Client: How does a binder grip a site where arginines, a lysine and aspartates sit beside tryptophan and leucine? Charged groups need partners or water, while oily ones prefer to be covered. My target is a bacterial DUF2750 domain-containing protein, and my binder is a nanobody.

Target sequence: MSVAGAQAEAFYSELLDGGAVFTVRDDRGYPAPQNGSGQRAQPFWSKRSRAEHIVDSVPAYGGFDVVEIDGERWRERWLPGLEKDGIHVGLNWSGDDATGYDLPPADVLRNLDARAGSLD

Starting nanobody: QVQLQESGGGLVQAGGSLRLSCTTSGFDFSKADLSWFRQAPGEEREFVGAISSSGDKTDYADSVKGRFTISRDNAKNTFYLQMNSLKTEDTAVYYCAKLRFFFTGATGNEVFYWGQGTQVTVSS

Backbone model:
Amino acid sequence: MSVAGAQAEAFYSELLDGGAVFTVRDDRGYPAPQNGSGQRAQPFWSKRSRAEHIVDSVPAYGGFDVVEIDGERWRERWLPGLEKDGIHVGLNWSGDDATGYDLPPADVLRNLDARAGSLD
Amino acid sequence: QVQLQESGGGLVQAGGSLRLSCTTSGFDFSKADLSWFRQAPGEEREFVGAISSSGDKTDYADSVKGRFTISRDNAKNTFYLQMNSLKTEDTAVYYCAKLRFFFTGATGNEVFYWGQGTQVTVSS
Repeated sequence: MSVAGAQAEAFYSELLDGGAVFTVRDDRGYPAPQNGSGQRAQPFWSKRSRAEHIVDSVPAYGGFDVVEIDGERWRERWLPGLEKDGIHVGLNWSGDDATGYDLPPADVLRNLDARAGSLD
Repeated sequence: QVQLQESGGGLVQAGGSLRLSCTTSGFDFSKADLSWFRQAPGEEREFVGAISSSGDKTDYADSVKGRFTISRDNAKNTFYLQMNSLKTEDTAVYYCAKLRFFFTGATGNEVFYWGQGTQVTVSS
């Protein structure tokens, strides 16, 4: 399994366990960088420490503050808003360039529901 | 490449009126929920009002209800704040903002992108 794949897998279990997601913003707002195909995605992390590591270690993120979002609010409000804007969810981006997978919000919801169901 | 640019700020006497405009680029205006905030010196940014993408929902802070009106013109990618019966306590930098989603009681956390701000000064 690739590092990106492992980090995406961990996103769901850590979110379900901790009940929150983390993102970053500065005084202009939330970043939504484009990937190589032009698709914009906002990065999210399933633990505060993951987001803090990116802010501390990746120069492009050095000017951002970590923001915590309640997991239920994220599912109910943030994911539909991202879908309306055509913005993907970045899943636990890591490494020197803060890279990883991104998925449409609808796919993230489907994956969360599948994982929550298997925990019962 | 998201941009929001406020205009129409300036000096106005108490009891007067002023109309702010916000022109936008870099996102689909027709799908955007939009808001005005303001910030007086030494204070945190304060919600003023919001309008939904369709224009069918609006919300206003209690301090401005009945005096301020938000509207939008999707053909021009522009939305407005009409400020009437201005008071000295309305003096602030006014910011337009694109929201992540329309939410009653919006806070700064719901703002996706902020504008640059325009100064409104109400003299007595």

Consultant: The nanobody meets that surface mostly through its CDR3 loop. Every structure and binding effect we discuss is inferred by computation, not observed. Numbering is sequential along each chain, with no antibody scheme. Each round is compared with the current lead, initially your starting nanobody.

Client: The binder's Phe103, in CDR3, rests against the target's Arg73. What would you anticipate from F103Y?

Consultant: A predicted decline, so Phe103 stays. No reliable bound arrangement emerges. Tyrosine adds only a hydroxyl, which may lose contact with water without finding a partner.

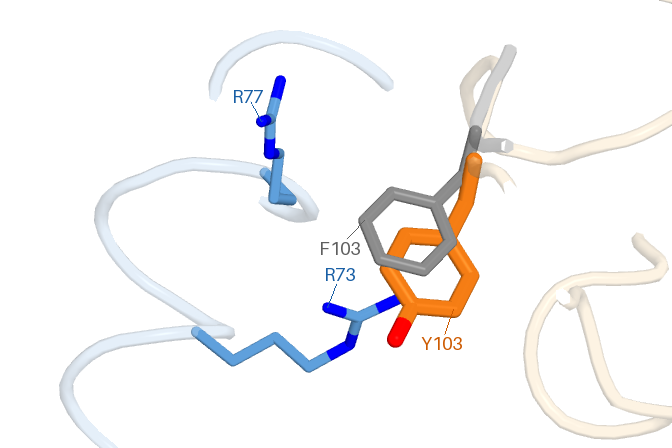
F103Y near target Arg73 and Arg77, with the old side chain gray, the new one orange and target residues blue. The close-ups each come from a single predicted structure, whose polar contacts are dashed; only those that persist from model to model count as bonds in the text.

Client: The binder's Asn109, in CDR3, hydrogen-bonds to target Arg25 and has a backbone hydrogen bond with target Tyr30. Would N109D help or hurt?

Consultant: It is predicted to hurt badly and is dropped. Aspartate looks attractive beside arginine, but its side chain cannot donate a hydrogen bond and is costlier to bury. Either could matter, though the complex is too uncertain to tell.

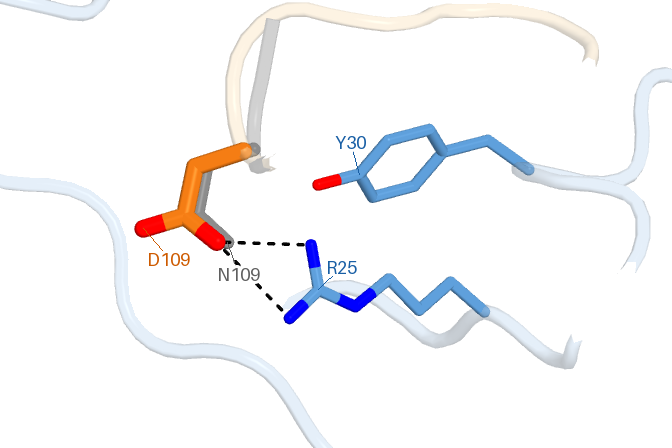
N109D beside target Arg25 and Tyr30.

Client: Back to the binder's Phe103, against target Arg73. Is complex formation favored or disfavored by F103W?

Consultant: Strongly disfavored in the predictions, so the lead stands. The variant cannot be placed with confidence. Both tyrosine and tryptophan enlarge this side chain, which suggests limited room.

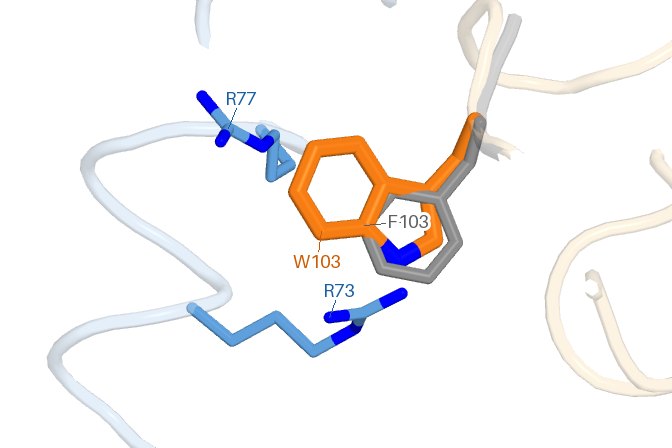
F103W beside target Arg73 and Arg77.

Client: The binder's Arg100, in CDR3, lies against target Trp78, Gly81 and Leu82, hydrogen-bonds to Gln42 and forms a salt bridge with Asp85. What would you expect from R100E plus N109L, which replaces the partner of target Arg25 and Tyr30?

Consultant: A steep predicted decline, and neither is kept. There is no dependable structure. Glutamate could repel target Asp85, and leucine cannot form side-chain hydrogen bonds, but their effects cannot be separated.

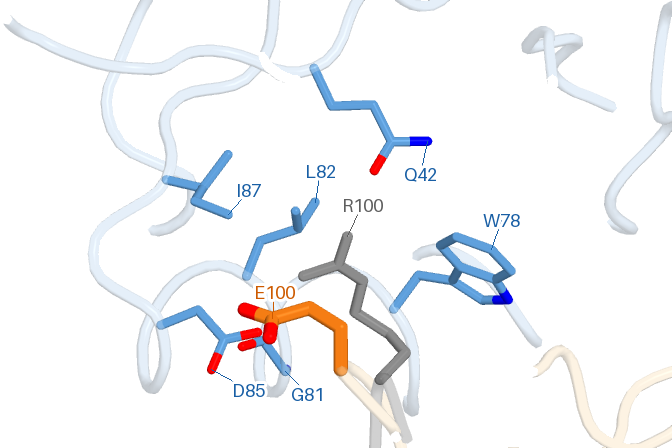
R100E overlaid on the lead's pose, with target Gln42, Trp78, Leu82 and Asp85.

Client: In the binder's CDR3, Gly108 makes a backbone hydrogen bond to target Arg25, while Tyr113 grazes target Arg28 and Tyr30. Would G108K with Y113L help or hurt?

Consultant: Hurt, by a wide computed margin, so both are dropped. The new contacts are uncertain. Lysine may bring unwelcome positive charge near target Arg25, or the lost tyrosine may support the loop's shape.

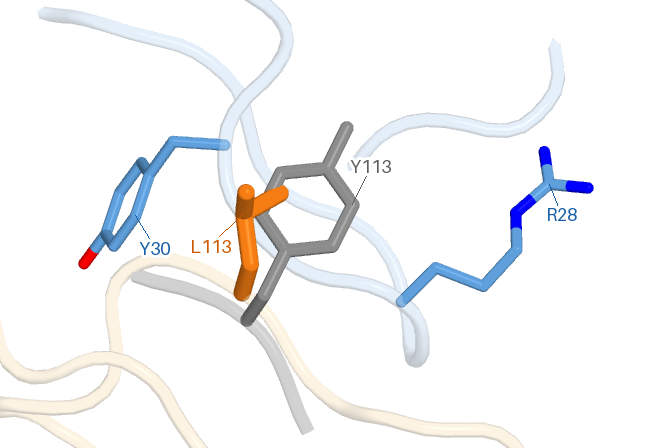
Y113L beside target Arg28 and Tyr30.

Client: The binder's Ser53, in CDR2, hydrogen-bonds to target Lys84. Does S53Y favor or disfavor the complex?

Consultant: It is predicted to disfavor it strongly, and serine stays. No convincing fit emerges. Tyrosine also has a hydroxyl, but carries it much farther out on a bulky ring, probably overshooting the lysine.

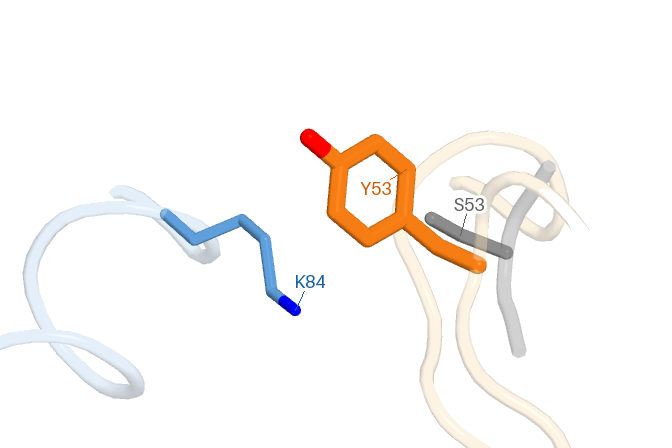
S53Y beside target Lys84.

Client: The binder's Asp33, in CDR1, forms a salt bridge with that same lysine. What would you anticipate from D33Q together with G108D, at the glycine bonded to target Arg25?

Consultant: A large decline in predicted binding, so the lead is unchanged. The geometry is unresolved. Neutral glutamine cannot keep the salt bridge, a plausible cost, though the added aspartate may contribute too.

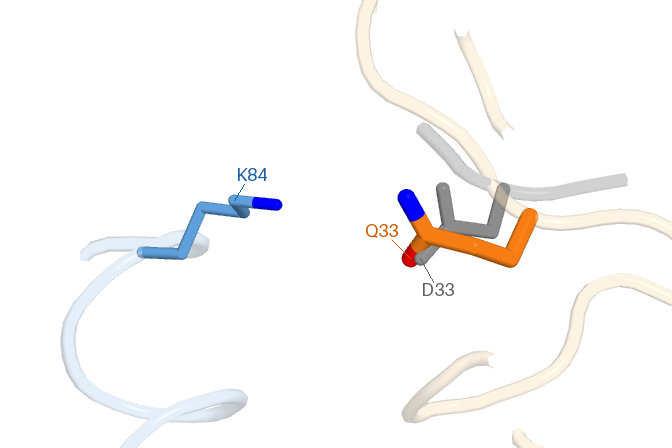
D33Q beside target Lys84.

Client: Would R100I with T104D help or hurt? The binder's Arg100 reaches target Gln42 and the helix from Trp78 to Asp85, whereas its CDR3 neighbor Thr104 has no lasting target contact.

Consultant: The pair is predicted to hurt greatly and is set aside. Without a trustworthy complex, contacts cannot explain why. We cannot single out isoleucine, because even a residue that misses the target can influence a loop's shape.

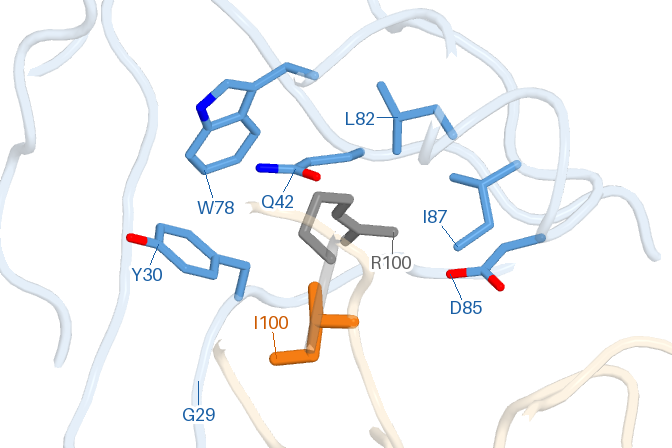
R100I among target Tyr30, Gln42, Trp78, Leu82 and Asp85.

Client: The binder's Phe112, in CDR3, nestles against target Tyr30, Ala32 and Ile87, and pairs backbone to backbone with Tyr30. Is complex formation favored or disfavored by F112Q?

Consultant: Favored, as modelled, and this becomes the current lead. Gln112 keeps the backbone pairing and adds a hydrogen bond to the backbone of target Tyr30, while binder Gly108 loses its bond to target Arg25. Satisfying a polar backbone group may be worth more here than the ring's packing.

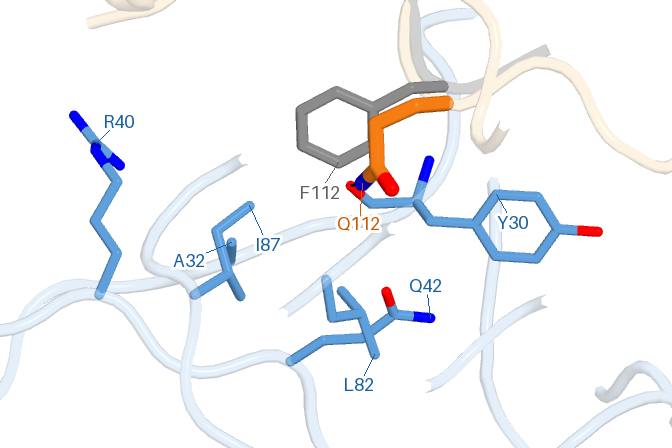
F112Q among target Tyr30, Ala32 and Ile87.

Client: In this lead, the binder's Arg100 still touches target Trp78, Gly81 and Leu82 and pairs with Asp85. What would you expect from R100V?

Consultant: A large predicted improvement, so valine joins Gln112 in the lead. It sits against target Trp78 and Leu82, giving up the salt bridge. A compact hydrocarbon probably covers this oily patch without the cost of confining a long, flexible, charged side chain.

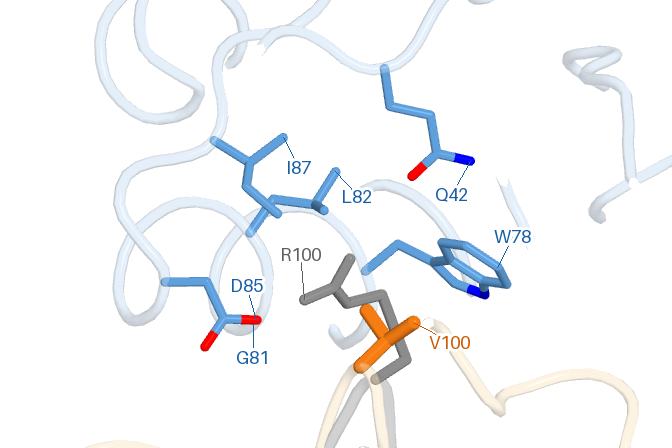
R100V among target Trp78, Gly81, Leu82 and Asp85.

Client: The binder's Val100 now covers that patch, and its Asp33 pairs with target Lys84. Would D33Y with V100S help or hurt?

Consultant: Hurt severely, the predictions say, and neither carries forward. No clear binding mode remains. The pair removes a negative charge and puts a small polar group by the oily patch, and either change could be responsible.

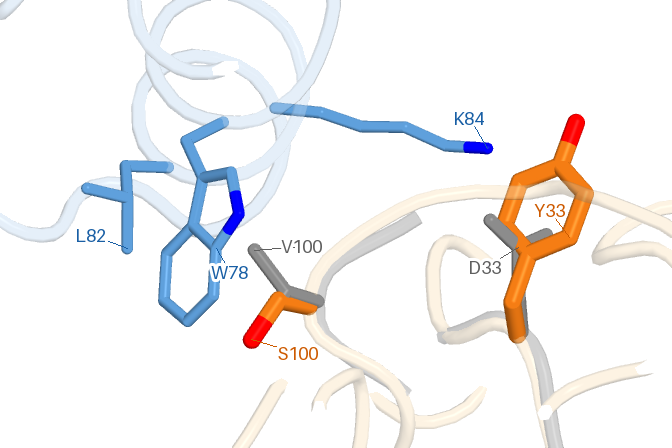
V100S and D33Y overlaid on the lead's pose, with target Trp78, Leu82 and Lys84.

Client: In the current lead, binder Phe103 only brushes target Arg77, and binder Gly108 only brushes target Arg25. Do F103S and G108P together favor or disfavor the complex?

Consultant: They are computed to favor it, and both enter the lead. The new residues touch the same partners just as lightly, so contacts do not explain the gain. Proline might stiffen the loop, or serine might reduce exposed oily surface, but neither mutation appears alone.

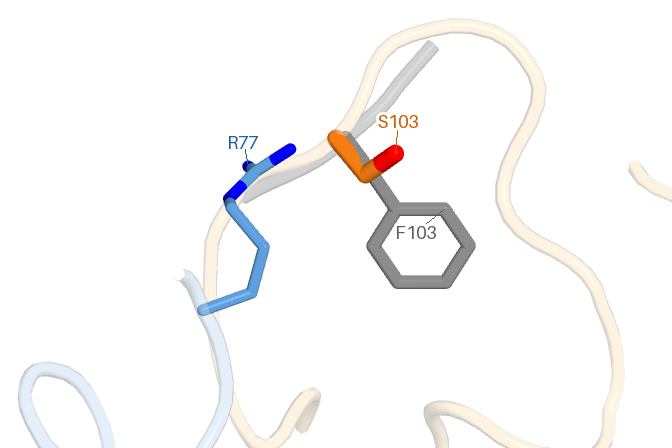
F103S beside target Arg77.

Client: What would you anticipate from V100I, where the binder's valine meets target Trp78 and Leu82?

Consultant: Essentially no change in predicted binding, so valine stays. Isoleucine keeps both contacts and also reaches target Tyr30. Both side chains branch at the beta carbon, next to the backbone, which may let them sit similarly.

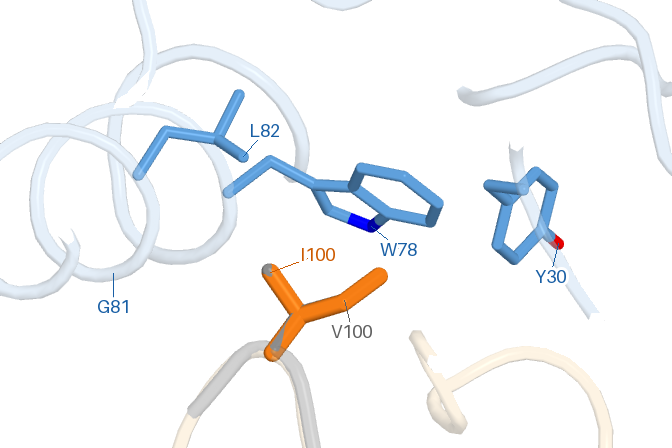
V100I among target Tyr30, Trp78, Gly81 and Leu82.

Client: Would V100D with V111Q help or hurt? The binder's Val100 lies on target Trp78 and Leu82, while its Val111, also in CDR3, skims target Tyr30.

Consultant: They are expected to hurt a great deal, and both valines remain. The variant has no reliable placement. Burying a carboxylate against oily groups is a likely penalty, although the glutamine's share is unknown.

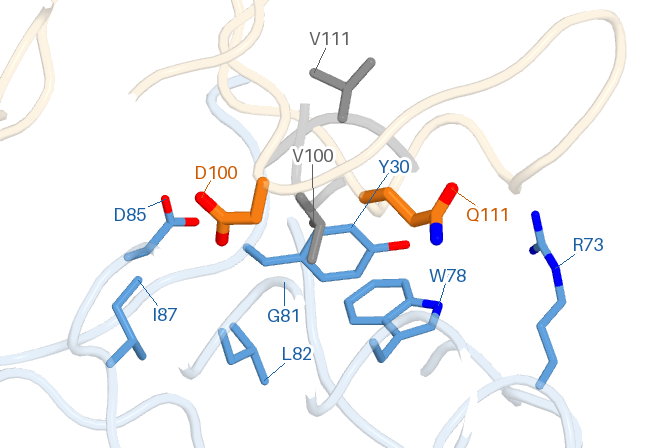
V100D and V111Q overlaid on the lead's pose, with target Tyr30, Trp78 and Leu82.

Client: In CDR3, the binder's Pro108 lightly touches target Arg25, and its Glu110 forms a salt bridge with target Arg73. Is complex formation favored or disfavored by P108E with E110D?

Consultant: Neither; predicted binding is about the same, and the lead holds. Binder Asp110 keeps the salt bridge, Glu108 makes a backbone hydrogen bond to target Arg25, and binder Lys31 now leans on target Lys84. Lost proline rigidity might offset the added contacts.

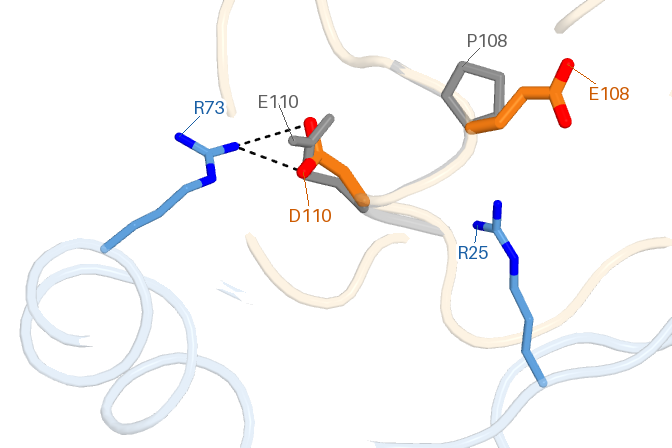
E110D and P108E beside target Arg25 and Arg73.

Client: What would you expect from V100L, again replacing the binder's valine against target Trp78 and Leu82?

Consultant: A large predicted decline, so valine is retained. Leucine contacts target Tyr30 and Trp78 but no longer packs against Leu82, and binder Gln112 loses its side-chain bond to the Tyr30 backbone. Leucine matches isoleucine in size but branches farther out, so shape is the likely difference.

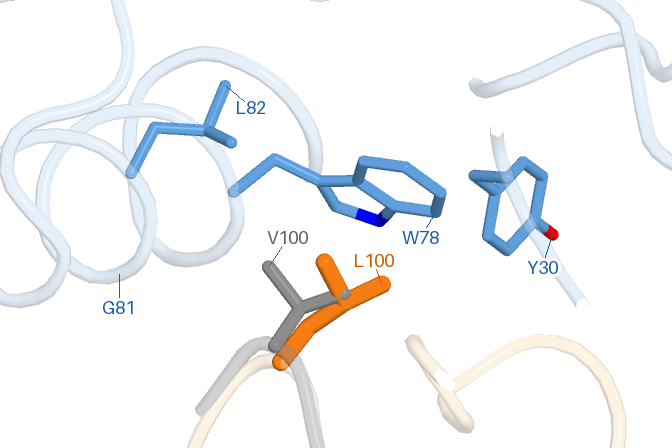
V100L among target Tyr30, Trp78, Gly81 and Leu82.

Client: Which design comes out best overall?

Consultant: The one carrying R100V, F103S, G108P and F112Q. It is predicted to bind far better than the start, and its interface is modelled with confidence.

Final nanobody: QVQLQESGGGLVQAGGSLRLSCTTSGFDFSKADLSWFRQAPGEEREFVGAISSSGDKTDYADSVKGRFTISRDNAKNTFYLQMNSLKTEDTAVYYCAKLVFFSTGATPNEVQYWGQGTQVTVSS

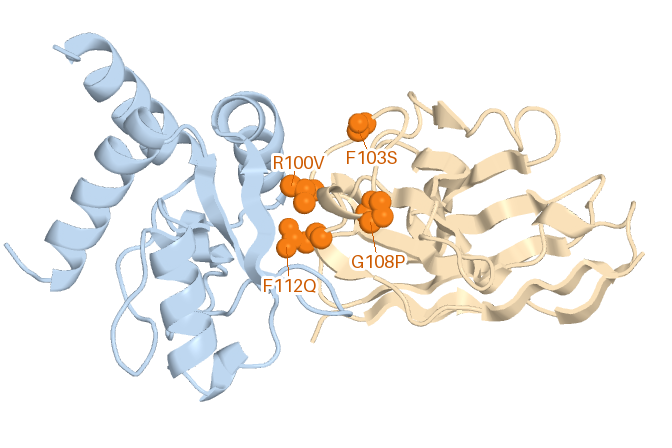
The whole final complex, with the target pale blue, the binder pale orange and side chains that differ from the start as orange spheres.

Client: So what does this target want from a binder?

Consultant: The predictions favor a beta-branched hydrophobic residue at binder position 100, valine or isoleucine, against target Trp78 and Leu82. They also favor glutamine at 112, bonded to the backbone of target Tyr30.

Around these, the favored design keeps its polar partners: binder Asp33 and Ser53 for target Lys84, binder Lys98 for target Asp85, binder Asn109 for target Arg25 and Tyr30, and an acidic residue at 110 for target Arg73. Binder Phe101 covers target Arg73, Arg77 and Trp78, while binder Phe102 and framework Trp114 make backbone hydrogen bonds to target Arg77 and Arg28, respectively. Those aromatics and Lys98 are never varied, so their preferences remain open.

In the binder, the predictions argue against arginine or leucine at 100, larger rings at 103, tyrosine at 53 and aspartate at 109. Acidic or small polar residues at 100 and replacements for Asp33 also look risky, though that evidence comes only from paired mutations.